Target, a histidine kinase (possibly a single domain of it): MIEKQFIKEDVPVAKVKIQSAEELMLLAHQALKDGDYDELASLAGSIRNISEDLVRMNNLGKLIEVASKLQKKSGVRLELVTRTERTETIEY

Starting binder, a nanobody of 116 residues: QLQLVESGGGLVQAGGSMRLSCAASGTSGIKYAGWHRQAPGKQRELVAKIYKGRIIYDDSVKGRFTISRDNTKNTVYLQMNSLKVEDTAVYYCAAIFANPDLPLYWGQGTQVTVSS

Predicted complex (target, then binder):
Amino acid sequence: MIEKQFIKEDVPVAKVKIQSAEELMLLAHQALKDGDYDELASLAGSIRNISEDLVRMNNLGKLIEVASKLQKKSGVRLELVTRTERTETIEY
Amino acid sequence: QLQLVESGGGLVQAGGSMRLSCAASGTSGIKYAGWHRQAPGKQRELVAKIYKGRIIYDDSVKGRFTISRDNTKNTVYLQMNSLKVEDTAVYYCAAIFANPDLPLYWGQGTQVTVSS
Repeated sequence: MIEKQFIKEDVPVAKVKIQSAEELMLLAHQALKDGDYDELASLAGSIRNISEDLVRMNNLGKLIEVASKLQKKSGVRLELVTRTERTETIEY
Repeated sequence: QLQLVESGGGLVQAGGSMRLSCAASGTSGIKYAGWHRQAPGKQRELVAKIYKGRIIYDDSVKGRFTISRDNTKNTVYLQMNSLKVEDTAVYYCAAIFANPDLPLYWGQGTQVTVSS
């Protein structure tokens, strides 16, 4: 499941980020119950930052999946360049 | 650079005790600390956490493990007593520092092995 959402190299980091997000959500819930809205806002910022990372990593995994299917059908090599300058070469 | 470094792991006999330490680098204080563990073939699970004076333990370790912190040393501890073979795992500390919007930080893990 996670292994299909992310490229192989990202899977260990994605698992840790997911665990971090789960813990931050529990802390945010407690901050809300305590009426500590400054802390809630800070924790929400941390959750957003992790979520944006997960979105980028998941989108890269989806793009590589699509490119892999196209390369297998066509036999044409595809290279994807990300904003972090990672390039994935699909073997057919 | 903010980092967490675990220490204190190793081999111990069942029924024994062990103390894990998690030292934070930098000058920022810790406002949340927790210990998690991952046994072979299992997912990482919460062991204990401390946040704003609240302490929560997993049911499997209540009465045997104690989480504490030393703000002067910027260090979090896990005292493990009455150890069982089932406690064998890699133990990770986690922390949030007092600075706003920082992520949850994780250490690299320390192996704890409990032999019968």

The modelled site was largely helical. It combined the target's nonpolar Val16, Leu24, Leu26, Leu27 and Leu43 with polar Gln19, Ser20, Gln30, Ser42 and Ser46, and with four acidic residues, Glu23, Asp34, Asp36 and Glu39. Numbering runs sequentially along each chain and follows no antibody scheme.

Every structure and outcome here reflects a computed view of the interface, not a laboratory measurement. Each mutant was compared with the parent sequence, the best design up to that point, and its mutations were carried forward only where stated.

## Mutant 1: K52A+R54Y

Two basic residues in the binder's CDR2, Lys52 and Arg54, were replaced. Their partners were unknown because the starting design could not be placed reliably on the target. The change was predicted to destabilize binding. The mutant could not be placed either, so no contacts explained the result.

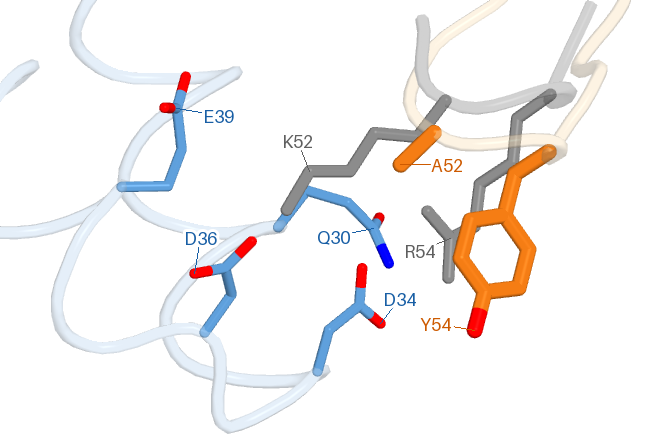
K52A+R54Y, with old side chains in gray, new ones in orange, and target Gln30, Asp34, Asp36 and Glu39 in blue. Dashes in these pictures mark polar contacts in a single prediction; the text follows the consensus of the predictions, so the two can differ.

## Mutant 2: D101P

Asp101 in CDR3, likewise without known partners, became proline. This was a probable large improvement in predicted binding. The nanobody now adopted a defined pose, with Pro101 against target Gly45 and Ser46. Proline may have stiffened the loop in a useful shape while removing a charge unsuited to an acidic site. D101P was carried forward.

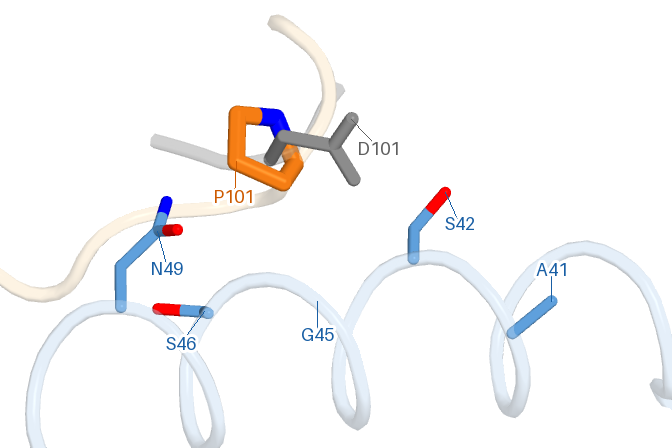
D101P beside target Ser42, Gly45 and Ser46.

## Mutant 3: L104Y

Tyrosine replaced CDR3 Leu104, which lay against target Ser20, Glu23 and Leu24. The modelled association seemed to deteriorate sharply. No reliable pose remained, perhaps because the long aromatic side chain did not fit the space that leucine had filled.

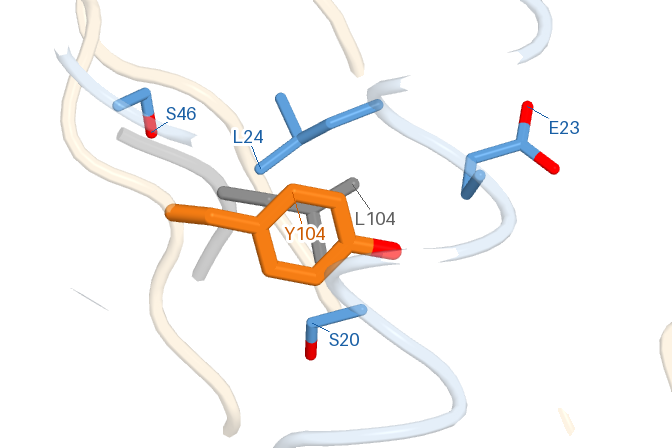
L104Y beside target Ser20, Glu23 and Leu24.

## Mutant 4: Y51W+R54S+L102G

Binder Tyr51 had contacted target Leu27, Gln30 and Glu39, hydrogen bonding to the last. Binder Arg54 had rested on target Gln30 and formed a salt bridge with Asp34. Binder Leu102 had covered target Glu39, Ser42 and Leu43, with a backbone hydrogen bond to Ser46.

Replacing all three was a predicted loss for binding. Trp51 reached target Leu27, Glu39 and Leu43 but lacked the hydrogen bond, Ser54 made no lasting contact, and Gly102 only grazed target Ser46. Binder Pro101 lost its packing, and binder Lys52 lost a salt bridge to target Asp34 while settling against Glu39. No one mutation could be blamed.

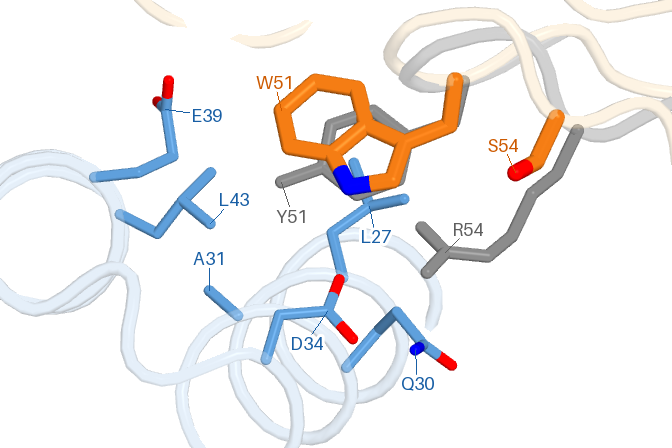
Y51W+R54S beside target Leu27, Gln30, Asp34, Glu39 and Leu43.

## Mutant 5: L102S

Here Leu102 alone was changed, putting serine where leucine had met target Glu39, Ser42 and Leu43. Predicted engagement with the target faded greatly. Ser102 kept the backbone hydrogen bond to target Ser46 but none of the packing, and binder Lys52 lost its salt bridges to target Asp34 and Glu39. Leucine's nonpolar bulk probably helped seat the wider interface.

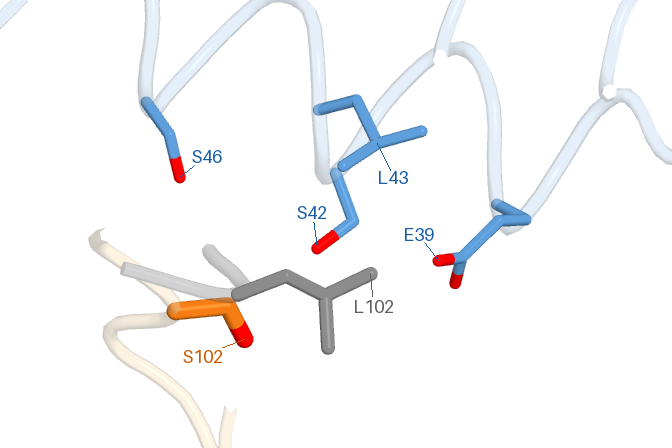
L102S beside target Glu39, Ser42, Leu43 and Ser46.

## Mutant 6: Y51F+L102I

Tyr51, hydrogen bonded to target Glu39, lost its hydroxyl, and Leu102, next to target Ser42 and Leu43, became its isomer. The binder was expected to show a large loss in affinity. It no longer had a dependable pose. The missing hydroxyl, isoleucine's branching close to the backbone, or both may have been responsible.

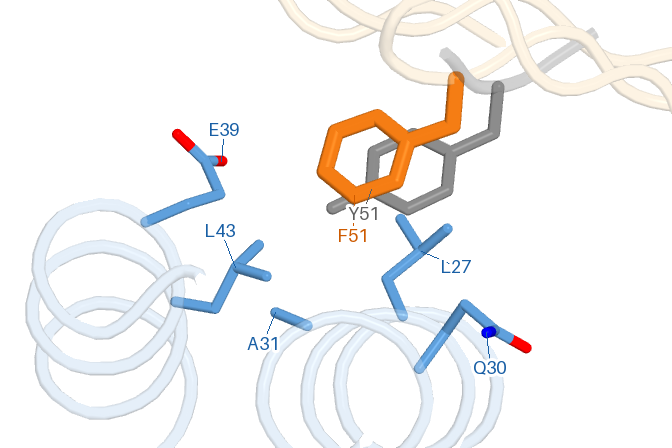
Y51F beside target Leu27, Gln30 and Glu39.

## Mutant 7: F97D+P103E

Acidic residues replaced CDR3 Phe97, which had no lasting target contact, and Pro103, which brushed target Ser46. The pair was computed to stabilize binding and was carried forward.

The contacts did not explain the gain. Asp97 remained clear of the target, Glu103 still only brushed its Ser46, and binder Pro101 lost its packing. That last change suggested that proline's value lay in something other than direct contact.

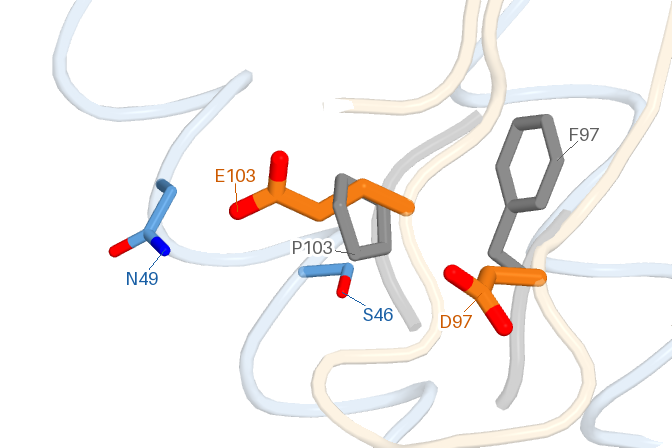
F97D+P103E with target Ser46 and Asn49.

## Mutant 8: I30L+K31Y+K52N

In CDR1, Ile30 had no steady partner, while Lys31 packed and paired with target Glu39. Binder Lys52 formed salt bridges with target Asp34, Asp36 and Glu39. Changing all three was a probable improvement in modelled binding, and this mutant became the parent sequence.

Leu30 stayed out of contact. Tyr31 lay against target Glu39, and both it and Asn52 hydrogen bonded to that residue. Binder Tyr51 released target Glu39, and binder Trp106 left target Val16. Neutral donors could apparently serve this acidic patch, although the credit could not be divided among the mutations.

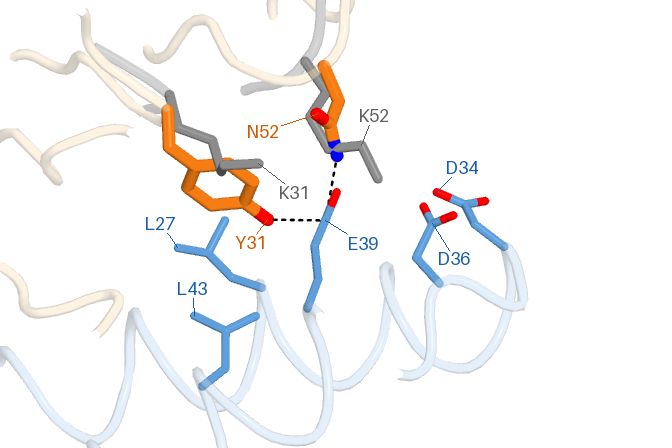
K31Y+K52N beside target Asp34, Asp36 and Glu39.

## Mutant 9: K49W+N52R+E103H

Binder Lys49 had formed a salt bridge with target Glu23, Asn52 had bonded to target Glu39, and Glu103 had skimmed target Ser46. With these three mutations, the predicted association seemed to deteriorate severely, and no credible pose was found. Trading a salt bridge for a bulky indole was a plausible cause, but it was not tested alone.

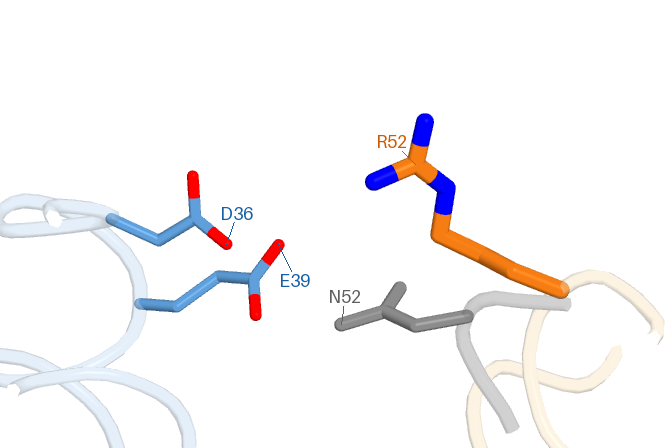
N52R laid onto the parent's pose, beside target Asp36 and Glu39.

## Mutant 10: L104K

Lysine replaced Leu104 at its contact with target Ser20, Glu23 and Leu24. This was a large predicted loss for binding, and the pose became uncertain. Despite the nearby glutamate, the position appeared to need compact nonpolar packing, which neither lysine nor tyrosine supplied.

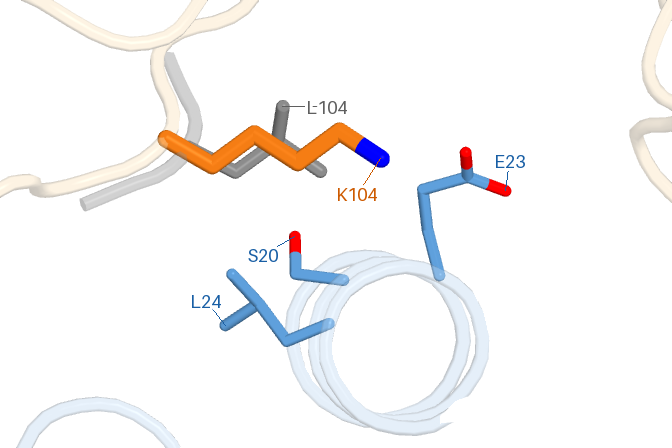
L104K laid onto the parent's pose, beside target Ser20, Glu23 and Leu24.

## Mutant 11: Y31K

Tyr31, which packed and hydrogen bonded against target Glu39, was returned to lysine. Modelled engagement likely remained steady. Lys31 formed a salt bridge with target Glu39, and binder Tyr51 regained its contacts with target Gln30 and Glu39. The two arrangements seemed equivalent, suggesting that mutant 8 owed more to K52N or I30L.

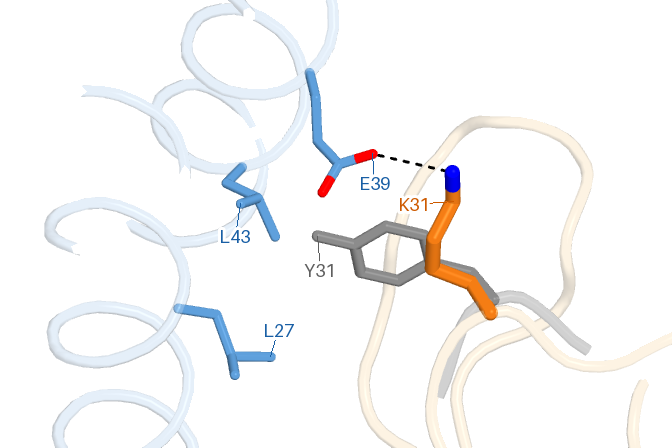
Y31K beside target Leu27, Glu39 and Leu43.

## Mutant 12: P101K+L104R

Basic residues replaced Pro101, in light contact with target Ser42 and Ser46, and Leu104, seated on target Ser20, Glu23 and Leu24. Expected affinity fell far below that of the parent sequence, and the binder could not be placed reliably. By analogy with L104K, Arg104 may have sufficed, though losing the proline could have contributed.

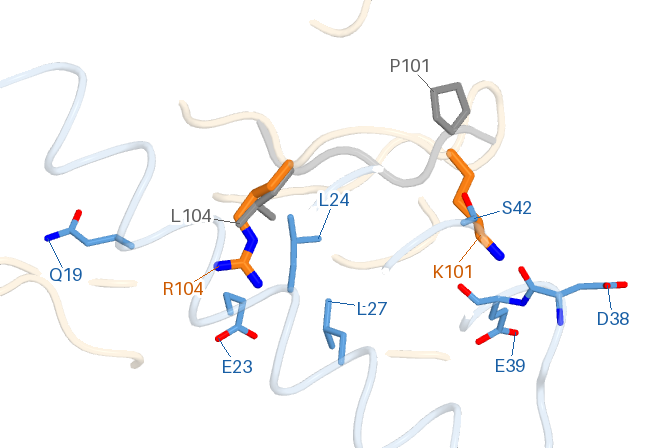
P101K+L104R laid onto the parent's pose, beside target Glu23, Leu24, Glu39 and Ser42.

## Mutant 13: L102T+L104M

Both CDR3 leucines were changed, Leu102 at target Ser42 and Leu43, and Leu104 at target Ser20, Glu23 and Leu24. The computed verdict was strongly destabilizing for binding. Thr102 kept only a backbone hydrogen bond to target Ser46, and Met104 reached only target Ser20 and Glu23. Losing contact with both target leucines probably outweighed the return of binder Trp106 to target Val16.

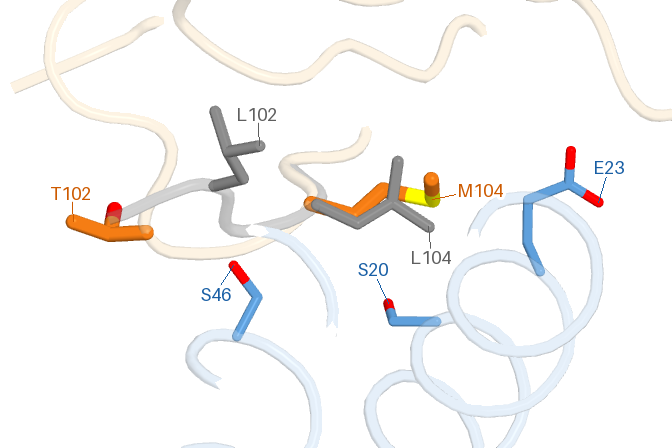
L102T+L104M beside target Ser20, Glu23 and Ser46, with the parent laid onto the mutant's pose.

## Mutant 14: N52H+P101Y

Aromatic residues replaced Asn52, bonded to target Glu39, and Pro101, which grazed target Ser42 and Ser46. The prediction was a probable impairment. His52 kept the hydrogen bond and added packing, while Tyr101 touched as lightly as proline had. A backbone hydrogen bond to target Ser42 moved from binder Leu102 to Pro100, hinting at a shifted loop, although neither mutation was isolated.

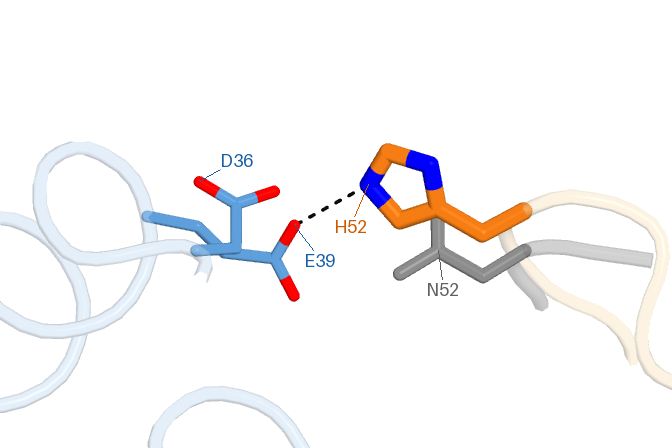
N52H beside target Asp36 and Glu39.

## Mutant 15: R54K+P101D

Lysine replaced Arg54 at target Gln30 and Asp34, and Pro101, near target Ser42 and Ser46, reverted to aspartate. The computed association seemed to weaken greatly. Lys54 kept the salt bridge but left target Gln30, Asp101 made no steady contact, and binder Leu102 lost its backbone bond to target Ser42. Given mutant 2, the reversion was the likelier cause.

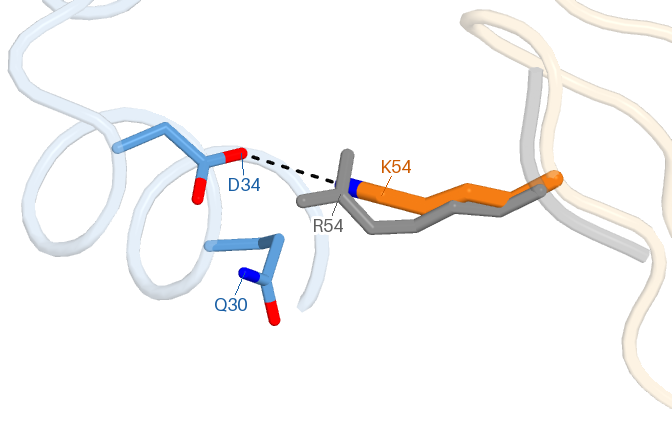
R54K beside target Gln30 and Asp34.

## Mutant 16: S28D

Aspartate replaced CDR1 Ser28, which had no lasting contact with the target. The mutation was predicted to be binding-neutral. Asp28 also found no partner, so its charge was presumably too distant to matter.

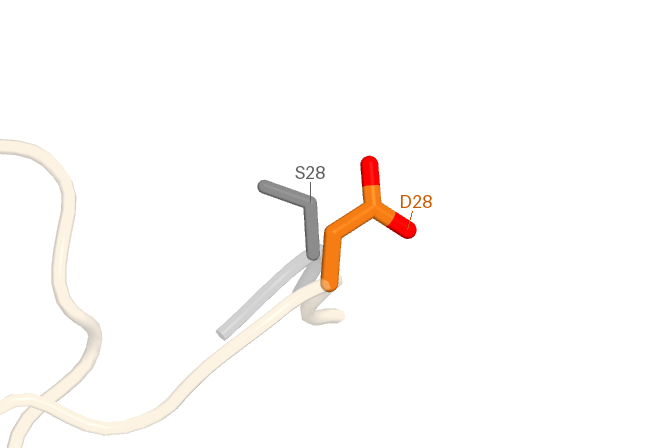
S28D, with no target residue close enough to be drawn.

## Mutant 17: R54Y

Tyrosine replaced Arg54, which rested on target Gln30 and paired with Asp34. Predicted engagement likely held steady. Tyr54 packed against and hydrogen bonded to both residues, while binder Asn52 switched from target Glu39 to Asp36. These contacts apparently compensated for the salt bridge.

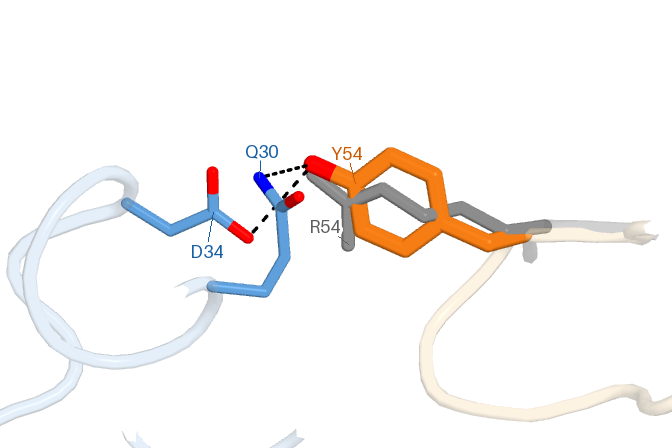
R54Y beside target Gln30 and Asp34.

## Mutant 18: Y51S

Tyr51, which now packed only against target Leu27, was shortened to serine. The binder was expected to lose affinity. Ser51 scarcely reached that leucine, binder Asn52 lost its bond to target Glu39, and binder Leu104 left target Leu24. The ring probably supported neighboring contacts, and new packing of binder Tyr31 on target Leu43 did not make up for it.

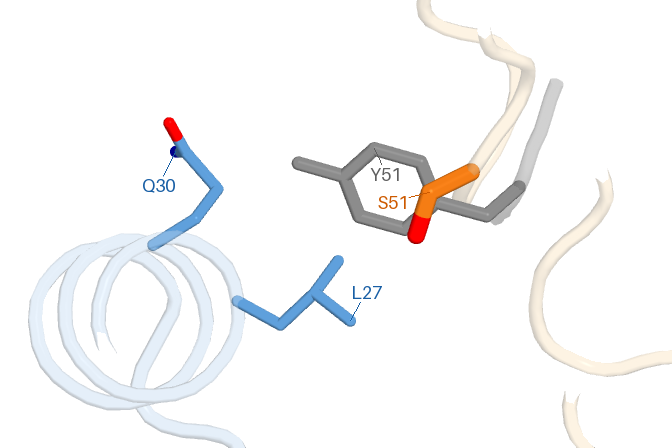
Y51S beside target Leu27 and Gln30.

## Mutant 19: S28D+Y31K+A98S

Of the three binder residues changed, only Tyr31 had a steady partner, target Glu39. The combination was computed to be neutral for binding. As in mutant 11, Lys31 paired with target Glu39, and binder Tyr51 recovered target Gln30 and Glu39. Asp28 and Ser98 stayed out of contact, which probably explained why they were tolerated.

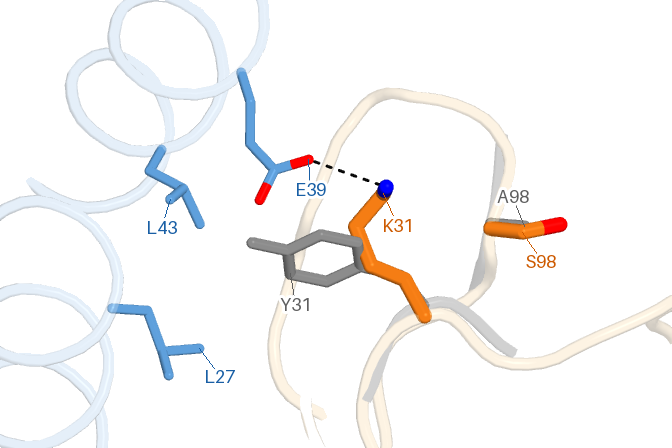
Y31K+A98S with target Leu27, Glu39 and Leu43.

## What the predictions favored

The best design overall was mutant 8: QLQLVESGGGLVQAGGSMRLSCAASGTSGLYYAGWHRQAPGKQRELVAKIYNGRIIYDDSVKGRFTISRDNTKNTVYLQMNSLKVEDTAVYYCAAIDANPPLELYWGQGTQVTVSS

It carried I30L+K31Y+K52N+F97D+D101P+P103E and ranked far above the start in predicted binding, with moderate confidence in its interface.

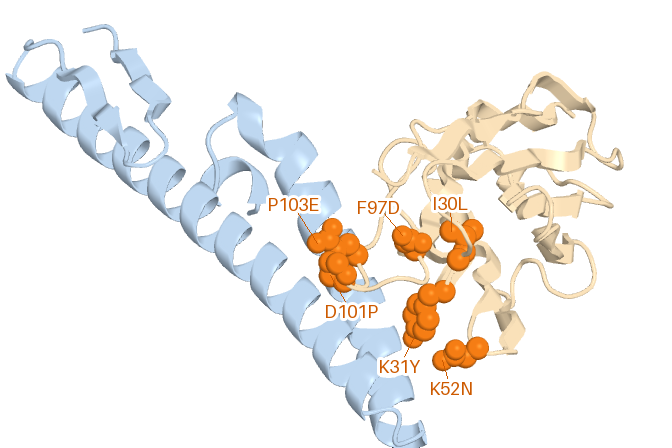
The final complex, with the target in pale blue, the binder in pale orange, and side chains that differ from the start as orange spheres.

In CDR3, the predictions favored proline at 101, probably for loop shape, and leucine at both 102 and 104, facing target Leu43 and Leu24 respectively. Every mutant that replaced any of these three fared worse. In CDR2, they favored tyrosine at 51 against target Leu27.

The target's acidic residues suited hydrogen bond donors, charged or neutral. Tyrosine or lysine served at binder position 31, and arginine or tyrosine at 54, alongside asparagine at 52. Binder Tyr32 and Lys49 engaged target Glu23, and framework Arg44 and Trp106 bonded to target Gln19 and Ser20, although none of these four binder residues was varied alone.

The predictions argued against aspartate at 101, small side chains at 51 or 102, and tyrosine or a positive charge at 104. Even on this acidic surface, they favored keeping well-fitted nonpolar contacts over trading them for complementary charge.